# Designing a minibinder against a DUF3558 domain, residue by residue

A tyrosine sits on a strand of this target, with acidic and basic side chains close by on both sides. A binder that covers it has to suit an aromatic ring and a dense set of charges at once. The target is a DUF3558 domain-containing protein from Nocardioides, and the binder is a 68-residue minibinder.

Target sequence: MATRVAALALLLALGAAGCSGDSSSSGSAPSDAPATTDADCAARIPDDVLTTLGWSAPQPAEATVRGCHRESEQGYVEVRDRRGYDRLCATLDRTGYVGPGTPVDWLPGQTACAVEPTGDVGQTRVVVRGHDGAAVQITVAVLTATAPDQVRAAVALLVGSGA

Starting binder sequence: RRFRMARYYRRFIRRLLRKFGIDEEEFFSYLRRKFRESGGSSAEIRFPKNGLTIAYDPKDDDIRYRAA

Predicted starting complex, target first:
């Protein structure tokens, strides 16, 4: 019995050697980087945005693989950090085809382009130019008839809160 | 080539389909077929009788829609 215990201790040494993987990939281990949190997204998409849209009982903001997302029965808002404003603007309308967004004049002090629905139900997408190749992509998707001016006002708040 | 859509988008799509009177099983079955035909790239589905067009890009997990 005692002799077998010593042999088992050697097998445990193998377990220690299993650390040879040395998380050398630890170089820039992405999971350790400051990731966007649900709290960050609550700040990026504050209640005032949803109130401006006339939405009720919104879900809490959440961090997703597509950035910050906030949803209610009436639709959702999404804010995503991107790169490459010119490319994003040129390909903004992706409903089975590619086409440019239209430069906007309702976001003072910003270089931005948008695709807006032709009616009062649909999806608005806006790309705002940032610094050093950064860009912010905003999506407001509505299921309930929502005045274009309400959507534009909501986008302006989103730009102000996270710009 | 497997079709996968984020859970939060599935909730939104179900509400969108309900609003436009489109059967959920029919939509997802058709979307999976279009996705296979495209080789796993984007797919666009038009429902002219219902006034809705939906596009899905699995590369970006991106949903776009346009109501008539």
């Amino acid at each position: 019995m005692a002799t077998r215990v010593a042999a088992l201790a050697l097998l445990l040494a193998l377990g220690a050697a299993g650390c040879s993987g040395d998380s050398s990939s630890s170089g820039s281990a992405p999971s350790d980087a400051p990731a966007t949190t649900d709290a960050d997204c609550a700040a990026r998409i504050p209640d005032d945005v949803l109130t401006t849209l006339g939405w009720s009982a919104p879900q809490p903001a959440e961090a997703t693989v597509r950035g910050c997302h906030r949803e209610s029965e009436q639709g959702y808002v999404e804010v995503r950090d991107r790169r490459g404003y010119d490319r994003l603007c040129a390909t903004l309308d992706r409903t089975g085809y590619v086409g440019p967004g239209t430069p906007v004049d309702w976001l003072p002090g910003q270089t931005a382009c948008a695709v807006e629905p032709t009616g009062d139900v649909g999806q608005t997408r806006v790309v705002v130019r940032g610094h050093d190749g950064a860009a912010v992509q905003i999506t407001v998707a509505v299921l309930t008839a929502t005045a274009p001016d309400q959507v534009r006002a909501a986008v302006a708040l989103l730009v102000g809160s996270g710009a | 080539r497997r079709f996968r859509m984020a859970r939060y988008y599935r909730r939104f799509i179900r509400r969108l389909l309900r609003k436009f009177g489109i059967d959920e099983e029919e939509f997802f079955s058709y979307l999976r077929r279009k996705f296979r035909e495209s080789g796993g790239s984007s797919a666009e589905i038009r429902f002219p009788k219902n006034g809705l067009t939906i596009a899905y890009d699995p590369k970006d997990d991106d949903i776009r829609y346009r109501a008539a």

The tyrosine is the target's Y76. Around it lie the acids E71 and E78 and the arginines R66, R80, R82 and R125. L143 and A141 add a greasy patch, and a loop carrying R94, T95 and Y97 forms the far edge. The starting binder lays helix 1 over Y76 and L143, through Y8, Y9, R11, F12, R15, L16 and K19. Its strand 3, from D62 to R66, runs along Q123 and R125, while T53 and A55 on strand 2 touch T95.

Nobody has measured binding here: every structure and every outcome below comes from a structure prediction model. In each round, one or more mutations are made to the baseline, the best design so far.

## Round 1: D60A

D60A removes an acid from the loop before strand 3. It far underperforms the baseline in silico, so D60 stays. In the baseline, the side chain of D60 forms a salt bridge with the target's R82, and its backbone hydrogen-bonds to the target's R66. With alanine, the model no longer settles on a trustworthy placement, so no new contacts can be read. The likely reason is charge: alanine has nothing to offer an arginine.

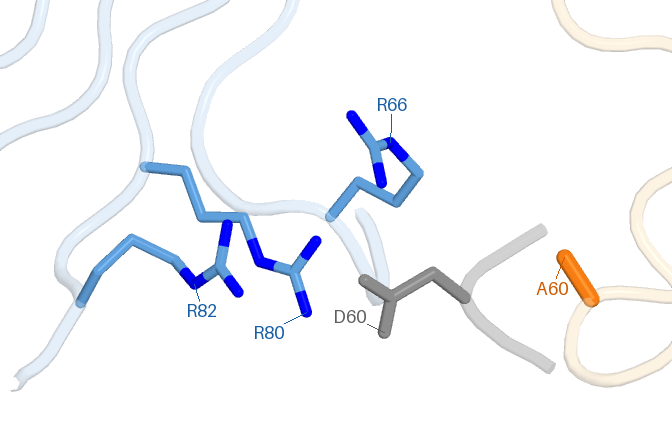
D60A near the target's R66, R80 and R82, with the old side chain in gray, the new one in orange and the target in blue; the variant is laid onto the earlier design's pose. Throughout, dashed lines are the polar contacts of just the one model drawn; a bond that most other predictions lack is treated as absent in the text.

## Round 2: Y9K, F12Y, L16I and D62F

Three of these mutations fall on helix 1 and one on strand 3. Together they far underperform the baseline in silico, and none is kept. Y9 hydrogen-bonds to the target's R66 and E78 and packs against R66 and Y76. F12 covers Y76, A141 and L143, and L16 also rests on L143. D62 forms salt bridges with the target's R66 and R125. The variant's pose is too uncertain to show what replaces any of this. D62F probably hurts by taking a negative charge away from two arginines, but four simultaneous changes leave the blame unassigned.

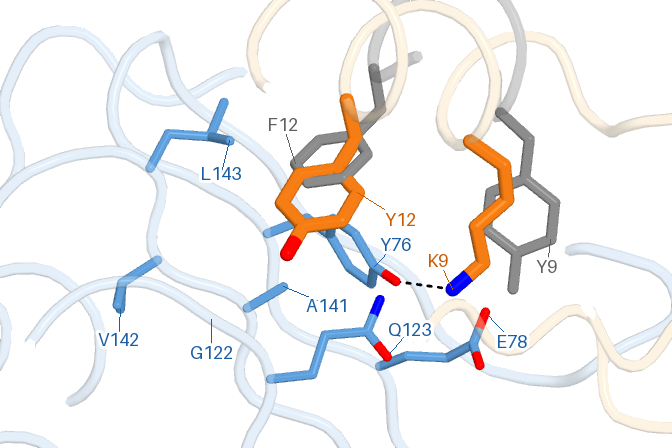
F12Y and Y9K near Y76, E78, A141 and L143 of the target.

## Round 3: I63L

I63L, on strand 3, trades one greasy side chain for another of the same size. It outperforms the baseline in silico, and L63 is carried forward. The residue's own listed contacts shrink: its backbone hydrogen-bonded to Q123 and R125, and now reaches only Q123. The pose shifts, however. Y9 now packs on E78 instead of the target's R66, R15 hydrogen-bonds to the backbone of E73, and the backbone of D60 gains a bond to R80. The gain may come from this resettling, since the side chain at 63 shows no target contact of its own before or after.

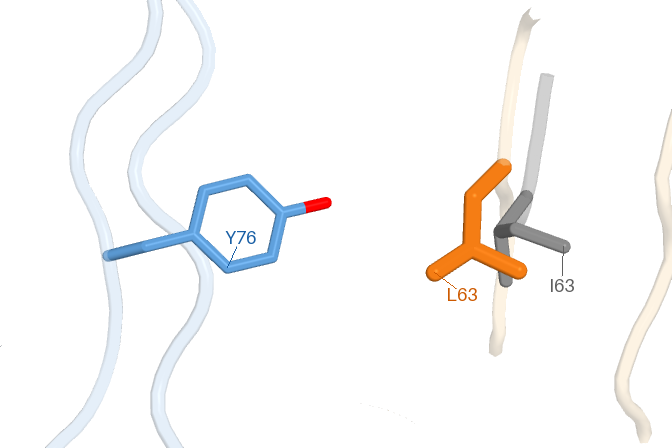
I63L, with the target's Y76 drawn.

## Round 4: A55R

A55R puts a long, charged side chain on strand 2. In silico it performs level with the baseline, which keeps its alanine. Both residues pack on T95 and nothing else is reported to change. The added length and charge find no new partner, which probably explains the flat result.

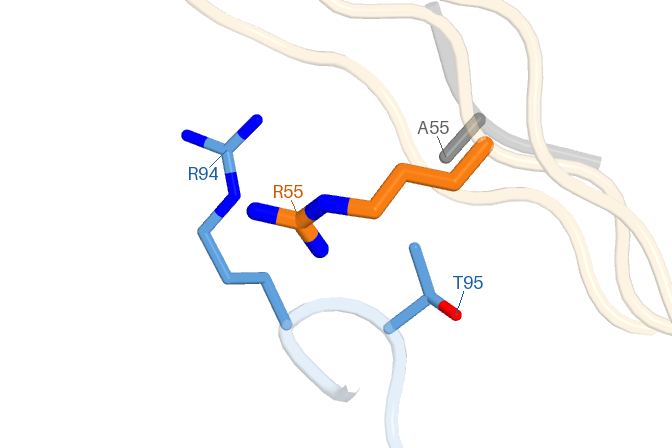
A55R near R94 and T95 of the target.

## Round 5: Y8R and A55V

Y8R changes the start of helix 1, and A55V slightly enlarges the strand 2 residue. The pair outperforms the baseline in silico, and both are carried forward. Y8 packed on T64 and H69. R8 keeps those contacts and adds a salt bridge with E78, although it also sits near the like-charged R80. V55 still packs on T95. Elsewhere, the backbone of L63 regains its bond to R125, while R64 loses its packing on T95 and the backbone of Y65 its bond to Q123. The new opposite-charge pairing with E78 is a plausible source of the gain, but the two mutations are never separated.

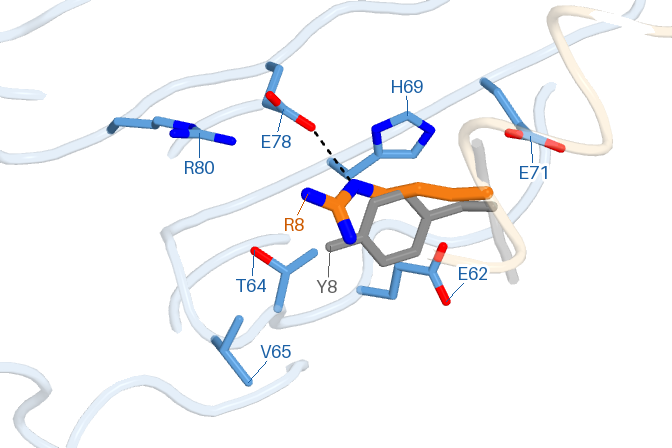
Y8R near T64, H69, E71, E78 and R80 of the target.

## Round 6: F12N, L16F, V55I and D62N

This set changes two greasy helix positions, the valine on strand 2 and the acid on strand 3. It far underperforms the baseline in silico, and all four are dropped. F12 covers Y76, A141 and L143, L16 packs on L143, and V55 on T95. D62 now bridges to R80 and R125, with E78 uncomfortably near. The variant has no reliable pose to compare. F12N likely costs something, since a small polar side chain is a poor substitute for phenylalanine on a greasy patch, but its share cannot be separated out.

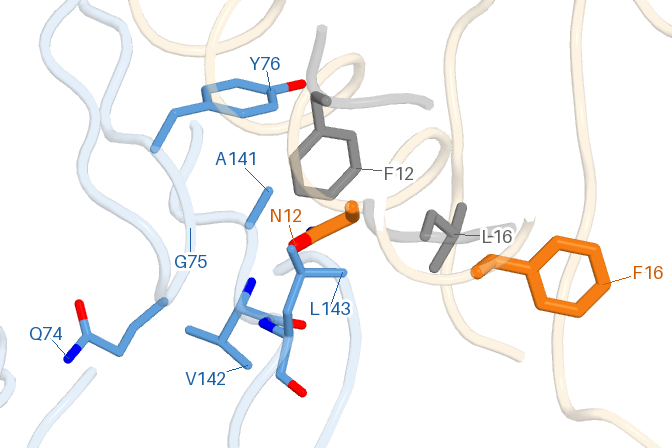
F12N and L16F near Y76, A141, V142 and L143 of the target, with the variant laid onto the earlier design's pose.

## Round 7: F12M, L16Y, K19R and D57E

Three helix 1 mutations join D57E on strand 2, which lengthens an acid without changing its charge. The combination far underperforms the baseline in silico and is not kept. F12 and L16 hold the contacts described above. K19 packs on V121 and L143 and hydrogen-bonds to the backbone of L143, while D57 forms a salt bridge with R94. Again the model offers no dependable placement. K19R and D57E preserve charge, so the greasy positions look like the likelier culprits, though this round cannot prove it.

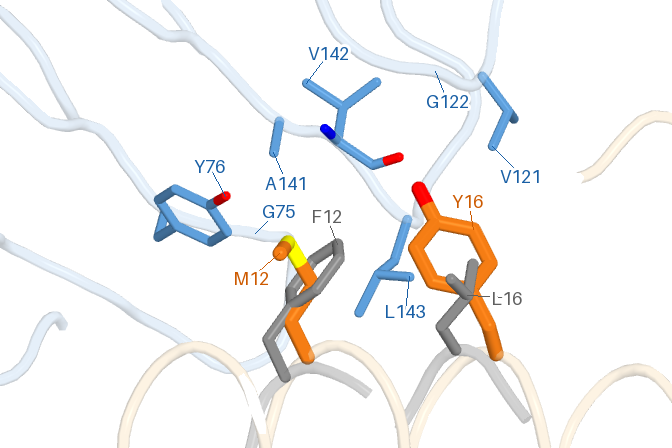
F12M and L16Y near Y76, V121, A141 and L143 of the target, with the variant laid onto the earlier design's pose.

## Round 8: L16F

L16F is tested alone, exchanging a leucine on helix 1 for a larger aromatic. It far underperforms the baseline in silico, so L16 remains. The leucine packs on L143; with phenylalanine the model loses confidence in the whole pose. Size is the probable problem, as both side chains are greasy. This result also means that L16F could by itself account for the failure of the F12N set.

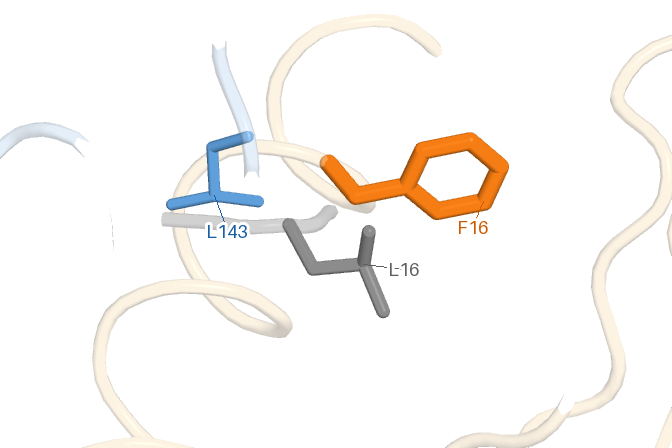
L16F near the target's L143, with the variant laid onto the earlier design's pose.

## Round 9: R46V and Y65V

Both mutations replace a large side chain with valine, one on strand 1 and one on strand 3. In silico the pair performs about as well as the baseline, which is unchanged. R46 gives up a hydrogen bond to Y97, and V46 touches nothing steadily. Y65 loses its side-chain hydrogen bonds to the backbone of G122 and V142 and its packing on G122, Q123 and A141; V65 keeps only a backbone bond to Q123. Y9 also loses its bond to R80. New packing of F20 on V121 may compensate in part, but the contacts do not fully explain so small an effect.

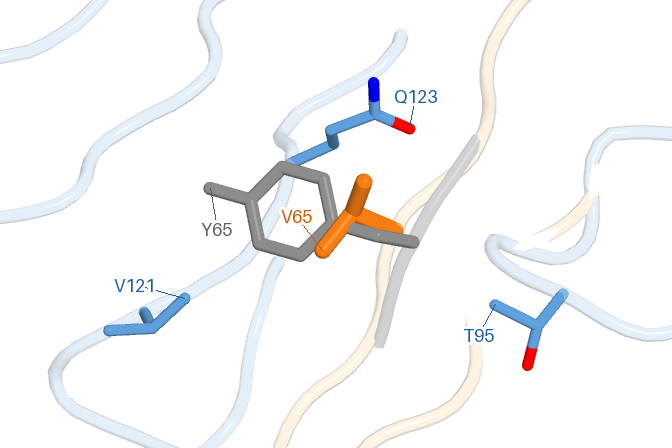
Y65V near T95, V121 and Q123 of the target, with the old binder laid onto the new pose.

## Round 10: K59E and A68Q

K59E reverses a charge in the loop before strand 3, and A68Q changes a residue at the chain's end. Together they far underperform the baseline in silico, and neither is kept. E59 gains a salt bridge with R94, and D61 gains one with the target's R66. In exchange, the backbone bond from residue 59 to the target's R66 disappears, Y9 loses its contacts with E78 and R80, and R15 no longer packs on L143. Position 68 has no steady contact either way. The new charge pairs evidently do not make up for the disturbance, though the contacts don't show what sets it off.

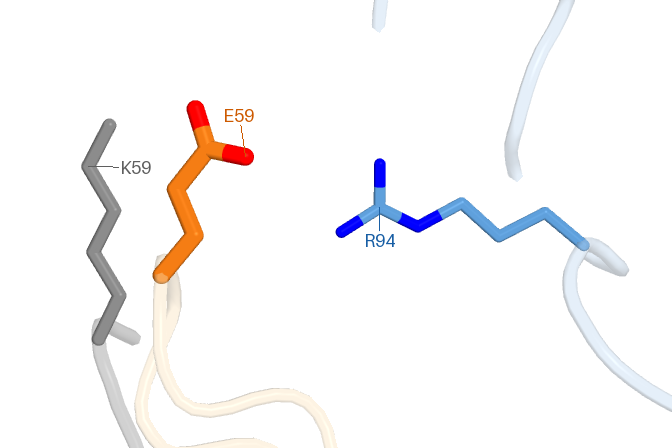
K59E near the target's R94.

## Round 11: R64L

R64L takes a positive charge off strand 3. It performs level with the baseline in silico, and R64 stays for now. The arginine hydrogen-bonds to the backbone of T91 and L92 and packs on R94 and R125, whose like charges sit close by. Leucine keeps the packing but forfeits the hydrogen bonds. The pose shifts too: F12 trades A141 for G75, F20 reaches V121, and R11 loses its salt bridge with E62. Relief from like-charge crowding may offset the lost hydrogen bonds.

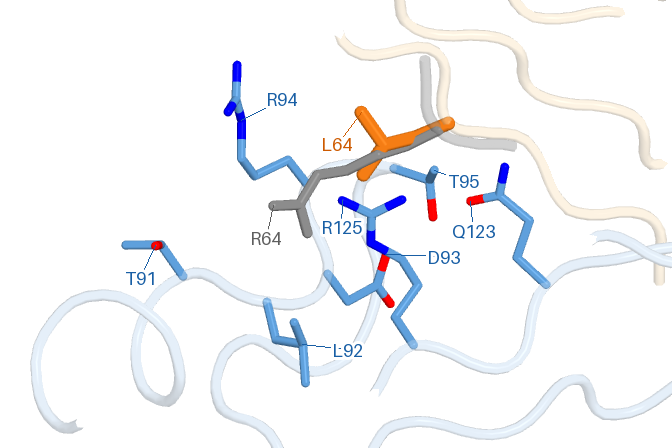
R64L near T91, L92, R94 and R125 of the target.

## Round 12: R11D, L16P, E44D and Y65F

Two mutations fall on helix 1, one on strand 1 and one on strand 3. The set far underperforms the baseline in silico, and none is carried forward. R11 forms salt bridges with E62 and E71; D11 has no steady contact. P16 still packs on L143, and position 44 touches nothing in either version. F65 keeps packing on Q123 and A141 but loses the side-chain hydrogen bonds to G122 and V142. R11D is a likely contributor, because it sets a negative charge near two acids, but the harm cannot be pinned on it alone.

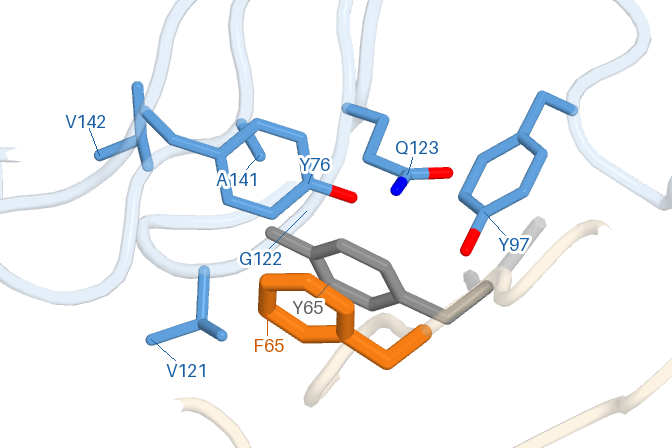
Y65F near Y97, V121, G122, Q123 and A141 of the target.

## Round 13: R11Y, V55I, R64H and Y65I

These four mutations touch helix 1, strand 2 and strand 3. As a group they match the baseline in silico, which stays as it is. Y11 packs on E71 but has no salt bridge. I55 reaches R94 as well as T95. H64 still packs on R94 and R125 without the backbone hydrogen bonds, and I65 retains only Q123. Elsewhere, R46 bonds to the backbone of T95 and D62 to Q137, while K19 stops packing on L143. Gains and losses seem to cancel.

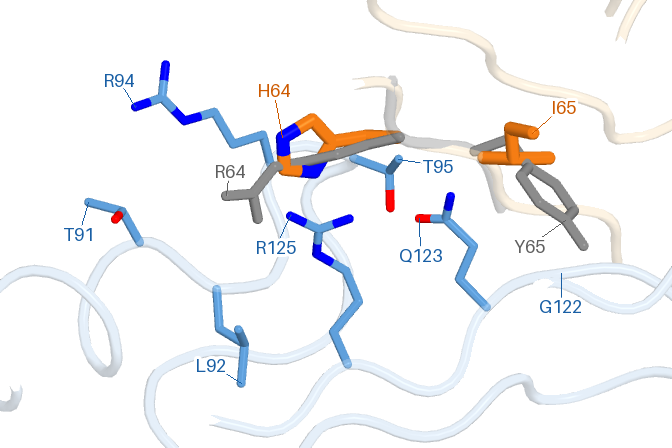
R64H and Y65I near L92, R94, G122, Q123 and R125 of the target.

## Round 14: L63I

L63I puts back the isoleucine of the starting design, now in a changed background. It far underperforms the baseline in silico, so L63 stays. The backbone of residue 63 loses its bond to R125 and keeps the one to Q123, and R64 no longer packs on R94. The lost backbone bond is a weak explanation, because I63 had both bonds in the starting design. The preference for leucine is clear in both directions, but the contacts leave its cause open.

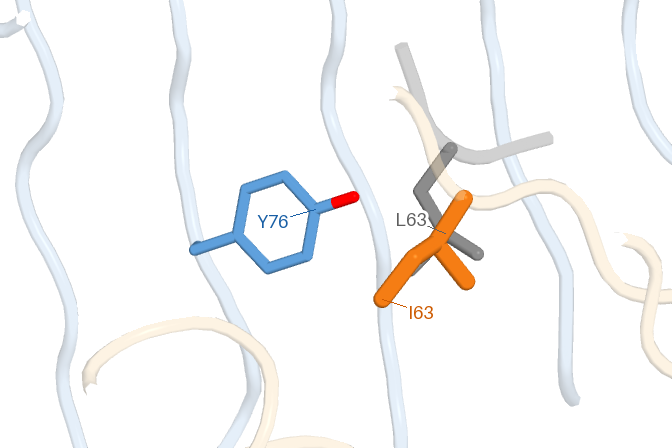
L63I, with the target's Y76 drawn.

## Round 15: R46F

R46F places an aromatic on strand 1 where an arginine hydrogen-bonds to Y97. Alone, it far underperforms the baseline in silico, and R46 is retained. No confident placement emerges for the variant. Losing the hydrogen bond is unlikely to be the whole story, since R46V loses it too in a pair that holds level. The bulk of the ring may be what the site rejects.

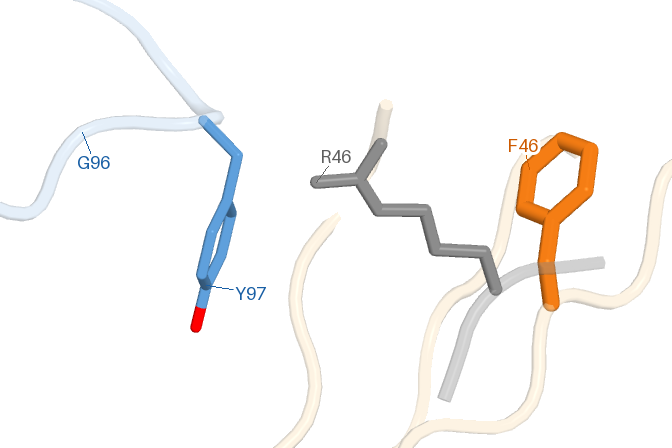
R46F near G96 and Y97 of the target.

## Round 16: Y30R, K34R, E44K and R64Q

Two mutations lie on helix 2, away from the target, one on strand 1 and one on strand 3. The group outperforms the baseline in silico, and all four are carried forward. R30 and R34 have no steady target contact, and K44 only grazes R94, T95 and G96. Q64 packs on R94 and R125, as the arginine did, and its side chain hydrogen-bonds to the backbone of L92 and R94. S42 also gains a hydrogen bond to R94 and F20 packs on V121, while R11 loses its salt bridge with E62. Q64 plausibly helps by staying polar without adding positive charge beside two arginines, but the other three mutations could share the credit.

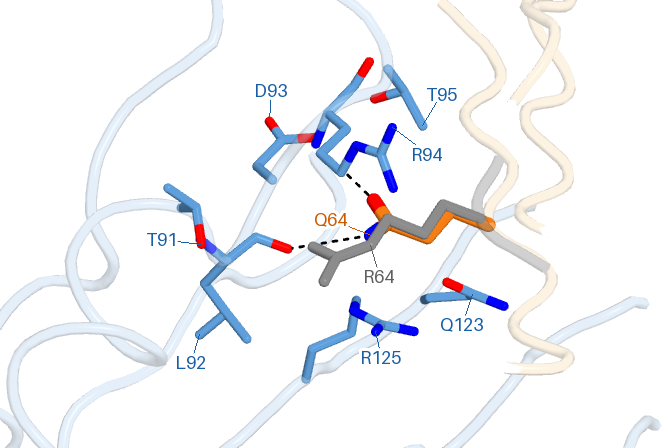
R64Q near L92, R94, Q123 and R125 of the target.

## Round 17: R1N

R1N removes a positive charge from the first residue of the binder. In silico it is on a par with the baseline, which keeps R1. Neither residue has a steady target contact, which fits the absence of any real effect.

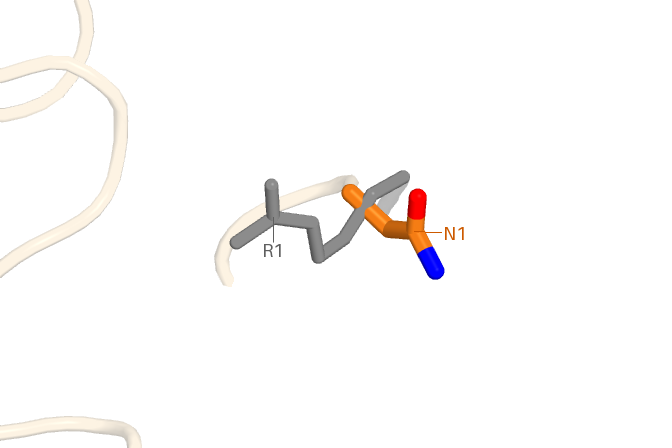
R1N, with no target residue close enough to be drawn.

## The best design and what the target wants

The best design is the baseline from round 16. It carries Y8R, Y30R, K34R, E44K, A55V, I63L and R64Q, and it far outperforms the starting design in silico.

Final binder sequence: RRFRMARRYRRFIRRLLRKFGIDEEEFFSRLRRRFRESGGSSAKIRFPKNGLTIVYDPKDDDLQYRAA

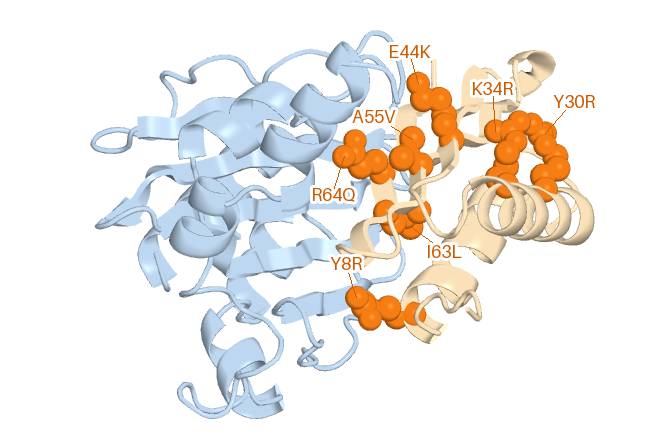
The whole final complex, with the target in pale blue, the binder in pale orange and the side chains that differ from the start as orange spheres.

The predictions favor a greasy helix face over Y76 and L143. L16 is the best-supported position there: phenylalanine fails alone, and isoleucine, tyrosine and proline appear only in failing sets. F12 looks similar, but its replacements were never tested alone.

They also favor acids facing the target's arginines. D60 is supported by a single mutation. D62 is only suggested, since both of its replacements came in mixed sets. On the helix, an arginine at position 8 can pair with E78, while an acid at position 11 looks risky near E62 and E71.

On strand 3, position 63 wants leucine rather than isoleucine. Position 64 tolerates losing its charge, and glutamine, which keeps hydrogen bonds to the target's backbone, appears in the best design. Position 65 is less settled: valine and isoleucine occur in sets that hold level, phenylalanine in one that fails.

At the edges, position 55 accepts varied side chains against T95, but phenylalanine at position 46 is best avoided. K59E, seen only alongside A68Q, is a caution that a new salt bridge does not guarantee a better predicted interface.